# Designing a minibinder for tax1-binding protein 3-like isoform X1

This site asks a binder to cover a greasy stretch of helix studded with lysines, while also reaching neighbouring loops and strands where nonpolar side chains mix with exposed backbone. The target is tax1-binding protein 3-like isoform X1 from Deuterostomia, and the binder is a 66-residue helical miniprotein. All structures here, and all judgments of whether binding rises, falls or holds, are computed rather than measured.

Target sequence: MTSMLDPATGVPFIEVNVYKDGTRLGFSVAGGIDQDSAKNPFVKNDQGIFVSKIAPEGPAASAGLQVADKILEVNGYDLTMATHRHAVKILTKEKYTMLKMKILQLYDSMTVLRMIKSTIQEKALTSASMHKCGANSWMY

Starting binder: PSEAERVMRGFANEIRKMKAEGKSKAQIKQYMFEFLMMIFSMEDLDFAKALEVLNEEEEDIKRLLQ

Here is the predicted structure of the unmutated complex.
């Protein structure tokens, strides 16, 4: 489980090659610079493209992609500042039979447990305040 | 039992089930993220009760995640 560093930015990443099954990738994404970052359960205020779901036994699962992975690049295209629509367009390009993806794997299961607990704690405090300021509180 | 209790006991029980079935750590982590996204979207759950139940289950869950 060795991460590589992007020589331009120093950010650690891994490479995952997802070989399509026909047109099927076997994962869903959330995020994008055109999306409300309050909807991101993975990283507070990060508008990047994140894997939101992995189909069991699909191409993404076989390649080692995991929920909450942040997608940095696909086949040379930088997705760190992509809109949701643009990211989907790149991911679903018909001519691509394989996606060479640079990703960040940010969390182990213990960290996810802490995130669940923190989310519940924040919602309990918001409910206890007996007044609503609008948006649900996810880590803000 | 309340809905909050059923939801949180269900979380712990699903992890026990997945562990017993030999699911990988990555598969269990994926389920936990799906659960996180569900909890994040909920507005009407008794979250104080949910926290209480999670605190009761937490040490067993940690053991299962090792």
């Amino acid at each position: 489980m060795t991460s590589m560093l992007d020589p331009a930015t120093g950010v650690p990443f891994i490479e995952v090659n997802v070989y399509k099954d026909g047109t099927r990738l076997g994962f869903s994404v959330a995020g994008g610079i055109d999306q409300d970052s309050a909807k991101n359960p993975f990283v507070k205020n990060d508008q990047g493209i994140f894997v939101s779901k992995i189909a069991p036994e699909g191409p993404a699962a076989s390649a080692g992609l995991q929920v909450a992975d942040k997608i940095l690049e696909v086949n040379g295209y930088d997705l760190t500042m992509a809109t949701h629509r643009h990211a989907v367009k790149i991911l679903t390009k018909e001519k691509y039979t394989m996606l060479k993806m640079k990703i960040l794997q940010l969390y182990d299961s213990m960290t996810v447990l802490r995130m669940i607990k923190s989310t519940i704690q924040e919602k309990a405090l918001t409910s206890a305040s007996m007044h609503k300021c609008g948006a649900n509180s996810w880590m803000y | 039992p309340s809905e909050a209790e059923r939801v949180m006991r269900g979380f712990a029980n699903e992890i026990r089930k997945m562990k017993a079935e030999g699911k990988s750590k990555a598969q269990i982590k994926q389920y936990m993220f799906e659960f996180l996204m569900m909890i994040f979207s909920m507005e009407d759950l008794d979250f104080a009760k949910a926290l209480e139940v999670l605190n009761e289950e937490e040490e067993d869950i940690k053991r299962l995640l090792q």

The binder's second helix runs between the target's P41/F42 loop, the region around V67, and the helix spanning S109 to S127. Its first and third helices also meet that target helix. Each trial edits the working design, the best so far, and is compared with it.

## Beside the target's P41/F42 loop

Trial 1. Given M37F, the variant is expected to surpass the starting binder. Both side chains rest against target P41 and F42, but a rigid aromatic ring probably fits proline and phenylalanine better than a flexible methionine does. F37 is carried forward.

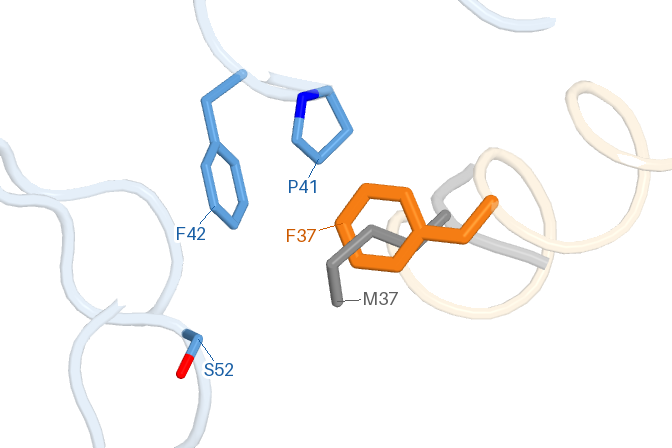
M37F beside target P41, F42 and S52, with the old side chain gray, the new one orange and target residues blue. These views use one predicted model apiece and draw its polar contacts as dashes; a bond that most other predictions lack is treated as absent in the text.

Trial 2. With F37Y, the predicted interaction loses strength. Tyrosine keeps the contacts with target P41 and F42, but its hydroxyl finds no hydrogen bond on the target and may be costly to shield from water. F37 stays.

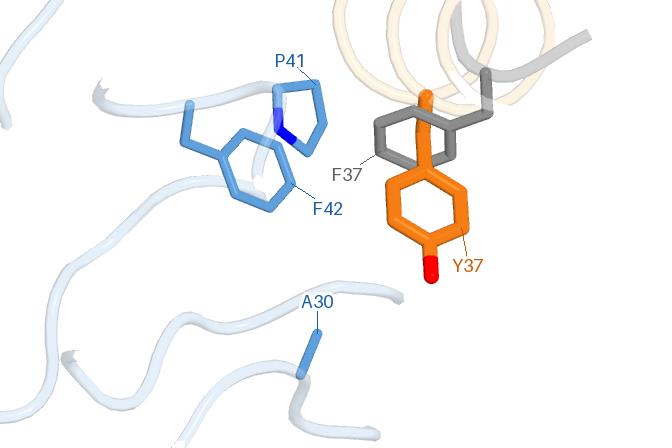
F37Y with target A30, P41 and F42.

Trial 3. The F40R/A48G variant's modelled binding outperforms the working design. Binder R40 keeps the backbone hydrogen bond to target K123 and adds a bond to the backbone of P41. Position 48 only grazes target A124 as either residue. The new bond is a plausible cause, though the edits are not separated, and both are carried forward.

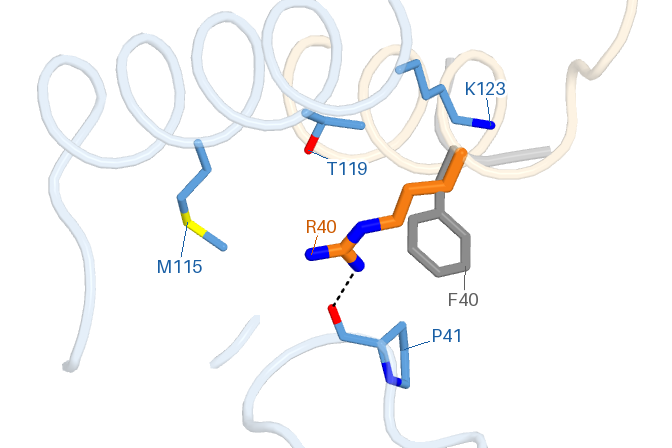
F40R with target P41, M115, T119 and K123.

Trial 4. The binder bearing F37H is predicted to engage the target far less tightly. The smaller, more polar ring loses target F42 and scarcely reaches P41. Taken with methionine and tyrosine, this suggests a preference for a large, wholly nonpolar ring, so F37 remains.

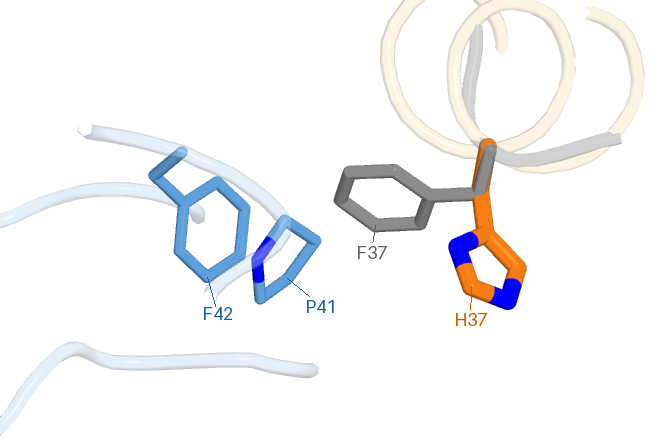
F37H near target P41 and F42.

## Along the target helix and its flanks

Trial 5. For R40Q/L65Q, the binding outlook is likely negative. Binder Q40 keeps the backbone bond to target K123 but loses the one to P41. Q65 hydrogen-bonds to target S109 while giving up leucine's contacts with M110 and L113, and binder M32 slips off I116. Either edit could be responsible, and neither is kept.

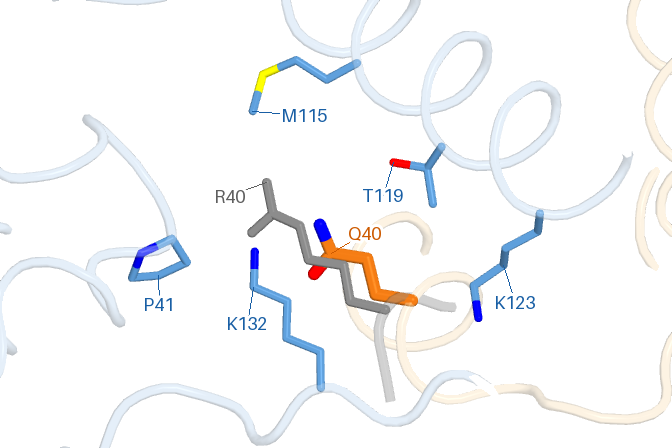
R40Q with target P41, M115, T119, K123 and K132.

Trial 6. Assuming the binder acquires L36H/K62R, the complex is expected to be less stable. H36 still meets target M115 and I116 and adds a hydrogen bond to T119, while binder F33 gains contact with M115. R62 touches target M110 as lysine did. The added contacts do not explain the decline, though burying a polar ring in leucine's place might. The pair is dropped.

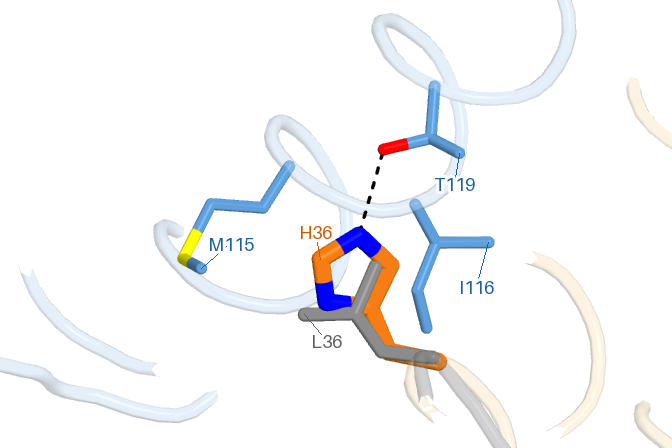
L36H against target M115, I116 and T119.

Trial 7. Given A26H/L51F, predicted binding falls short of the working design. H26 adds a hydrogen bond to target Q66, which alanine only touched. F51 covers K117, I120 and Q121 as leucine did, but binder N55 loses its hydrogen bond to K117. The bulkier ring may disturb that lysine, although the blame cannot be assigned to one edit. Both are set aside.

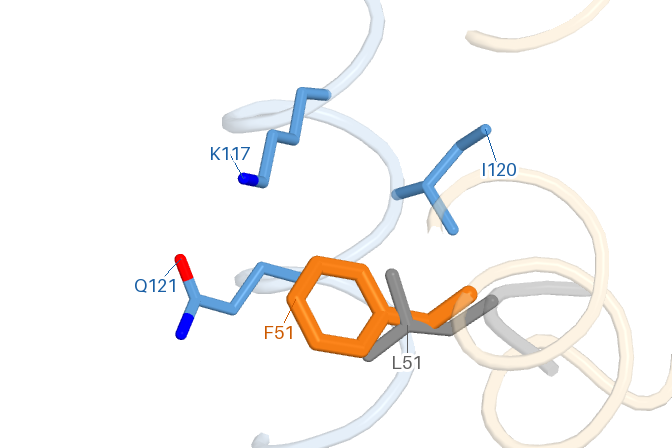
L51F against target K117, I120 and Q121.

Trial 8. The K49E variant keeps about the same predicted strength. Neither residue makes a lasting contact with the target, which probably explains why reversing the charge matters so little. The working design retains K49.

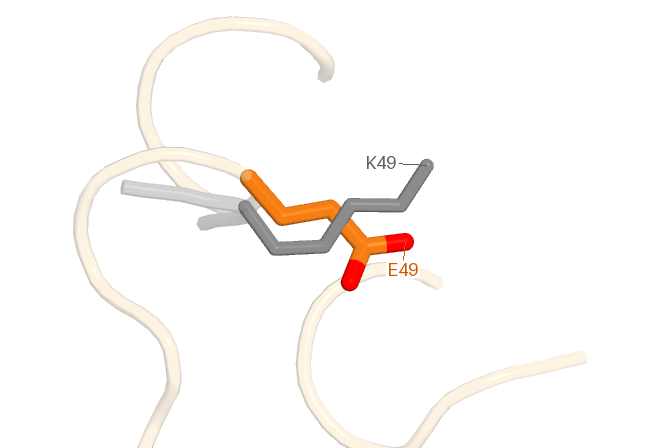
K49E, with no target residue close enough to draw.

## Around target V67

Trial 9. Modelled binding of Q30L underperforms the working design by a wide margin. Binder Q30 lies against target V67 and hydrogen-bonds to the backbone of I54. Leucine touches both residues but cannot form that bond, likely leaving a backbone polar group covered and unpaired. Q30 stays.

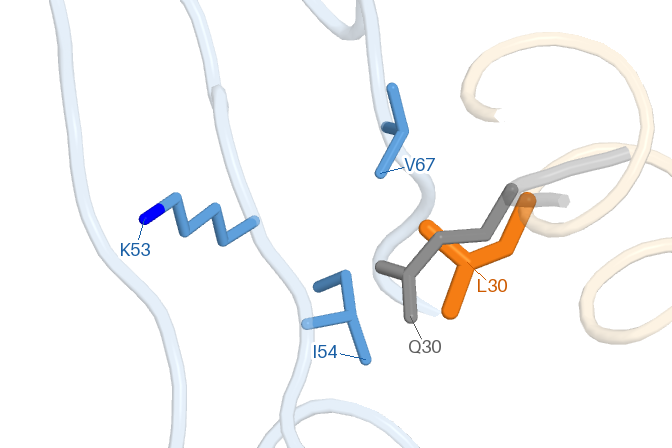
Q30L with target K53, I54 and V67.

Trial 10. The binder bearing F33I/L36Y is expected to engage the target much less tightly. F33 bridges target F42, V67, A68, Y107 and V112, whereas isoleucine reaches only V67 and V112. Y36 keeps leucine's contacts with M115 and I116. Elsewhere, binder I39 gains target I120, but K29 loses V112, M32 loses I116 and L65 loses L113. The helices seem to settle differently, through either edit or both, and the pair is discarded.

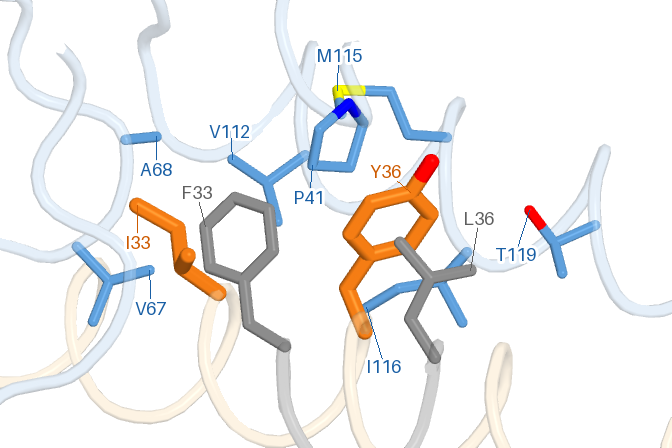
F33I/L36Y with target P41, V67, A68, V112, M115, I116 and T119.

## The binder's loop and third helix

Trial 11. M42E has a likely neutral binding outlook. This loop residue bonds to target K123 through its backbone, which glutamate supplies as well as methionine does. M42 is retained.

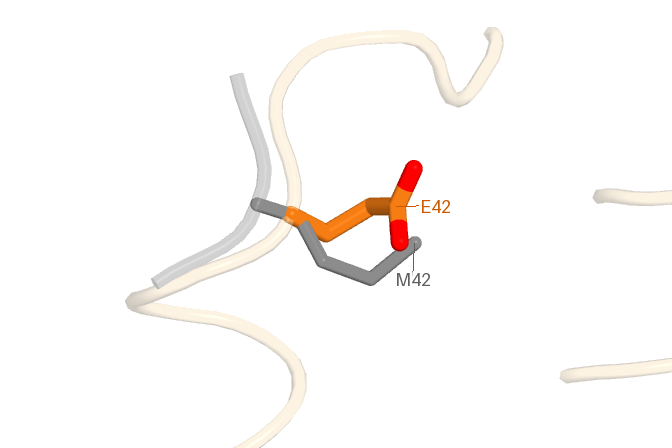
M42E, with no target residue near enough to be shown.

Trial 12. With E58L, the modelled complex is about as stable as before. Binder E58 forms a salt bridge with target K117, and leucine trades this for contact with L113. The nonpolar contact may compensate, or the bridge may be worth little. E58 stays.

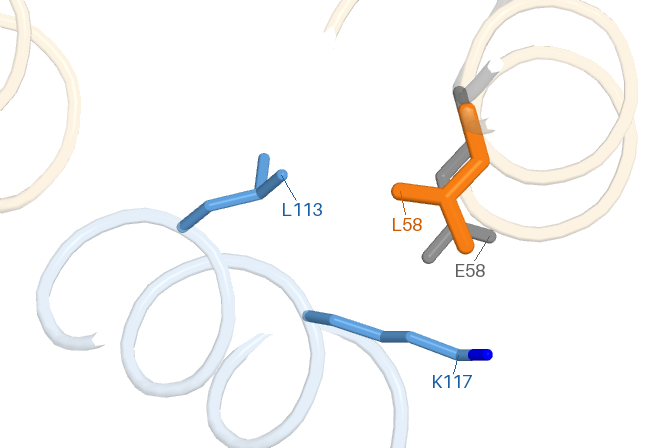
E58L beside target L113 and K117.

## Around target V112 and L113

Trial 13. Given K29R, the variant is expected to fall far short of the working design. Binder K29 lies along target Q66, D108 and V112, hydrogen-bonding to Q66 and the backbone of Y107. Arginine preserves all this and adds a bond to the backbone of V67, so the contacts do not account for the loss. Its broad guanidinium group may fit poorly where a compact amine sits well. K29 is kept.

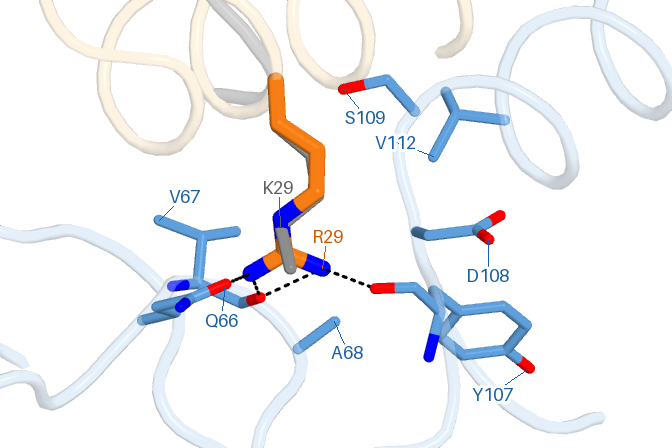
K29R among target Q66, V67, A68, Y107, D108, S109 and V112.

Trial 14. The predicted interaction of F33L loses a great deal of strength. Leucine holds target V67, A68 and V112 but misses the aromatic F42 and Y107. As in trial 10, binder K29 loses V112 and M32 loses I116. This lone edit suggests that the phenyl ring both fills the pocket and seats its neighbours. F33 remains.

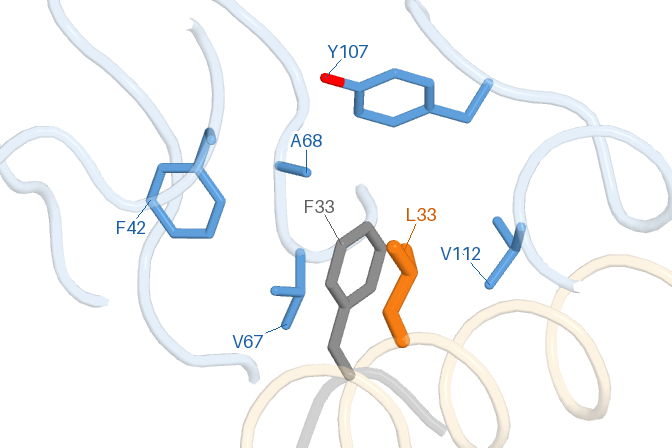
F33L with target F42, V67, A68, Y107 and V112.

Trial 15. The E58Y variant's computed binding parallels the working design. Tyrosine lies against target L113 and K117 without the salt bridge. Since leucine fares similarly, this position appears to accept either charge pairing or nonpolar contact. E58 is left in place.

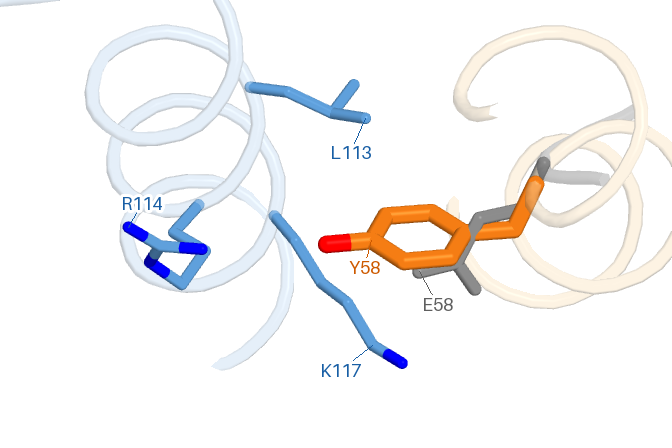
E58Y near target L113, R114 and K117.

Trial 16. The binder bearing M32V is predicted to engage the target less tightly. Methionine spans target S109, V112, L113 and I116, while valine reaches only V112. Binder L36 picks up V112 as K29 loses it. The short, branched side chain probably leaves the helix face underfilled, and M32 stays.

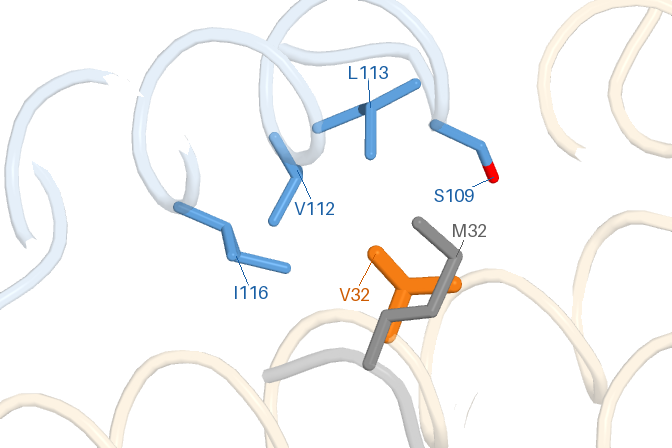
M32V facing target S109, V112, L113 and I116.

Trial 17. For M32L/G48A, the binding outlook is likely neutral. L32 loses target L113 but keeps S109, V112 and I116, consistent with a need for more reach than valine has. A48 skims target A124 just as glycine does. Unless the edits offset each other, both are tolerated, but neither is adopted.

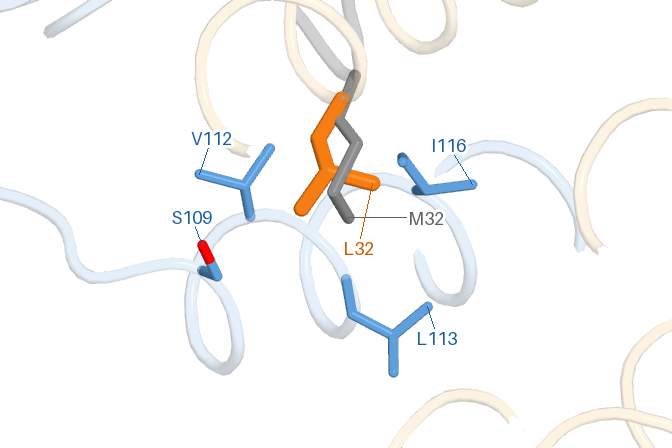
M32L facing target S109, V112, L113 and I116.

## The resulting complex

The best design overall comes from trial 3 and carries M37F/F40R/A48G. It is predicted to bind far better than the starting binder, and its interface is modelled with confidence.

Final binder: PSEAERVMRGFANEIRKMKAEGKSKAQIKQYMFEFLFMIRSMEDLDFGKALEVLNEEEEDIKRLLQ

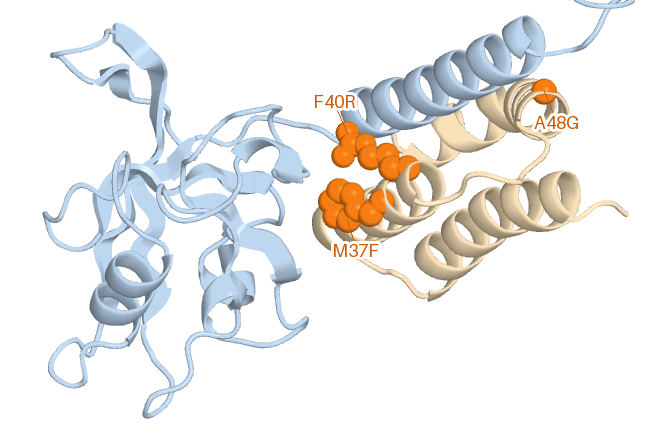
The whole final complex, with the target pale blue, the binder pale orange and side chains that differ from the start as orange spheres.

## What this target wants

The predictions favor a binder anchored by its second helix. Binder F33 fills the pocket between target F42, V67, A68, Y107 and V112, and F37 covers P41 and F42. Position 32 suits a long nonpolar side chain, methionine or apparently leucine. The favored polar anchors all reach target backbone: K29 to Y107, Q30 to I54 and, with less certainty, R40 to P41.

Leucine remains the preferred choice at binder positions 36, 51 and 65 along the target helix, although each was changed only alongside another edit. Positions 42, 49 and 58 tolerate the substitutions tried, and 48 seems to accept alanine or glycine.

The predictions argue against smaller aliphatic residues at 33, polar rings at 37, valine at 32, leucine at 30 and arginine at 29. An extra hydrogen bond is not enough to recommend an edit here, since several variants gain one and are still expected to bind more weakly.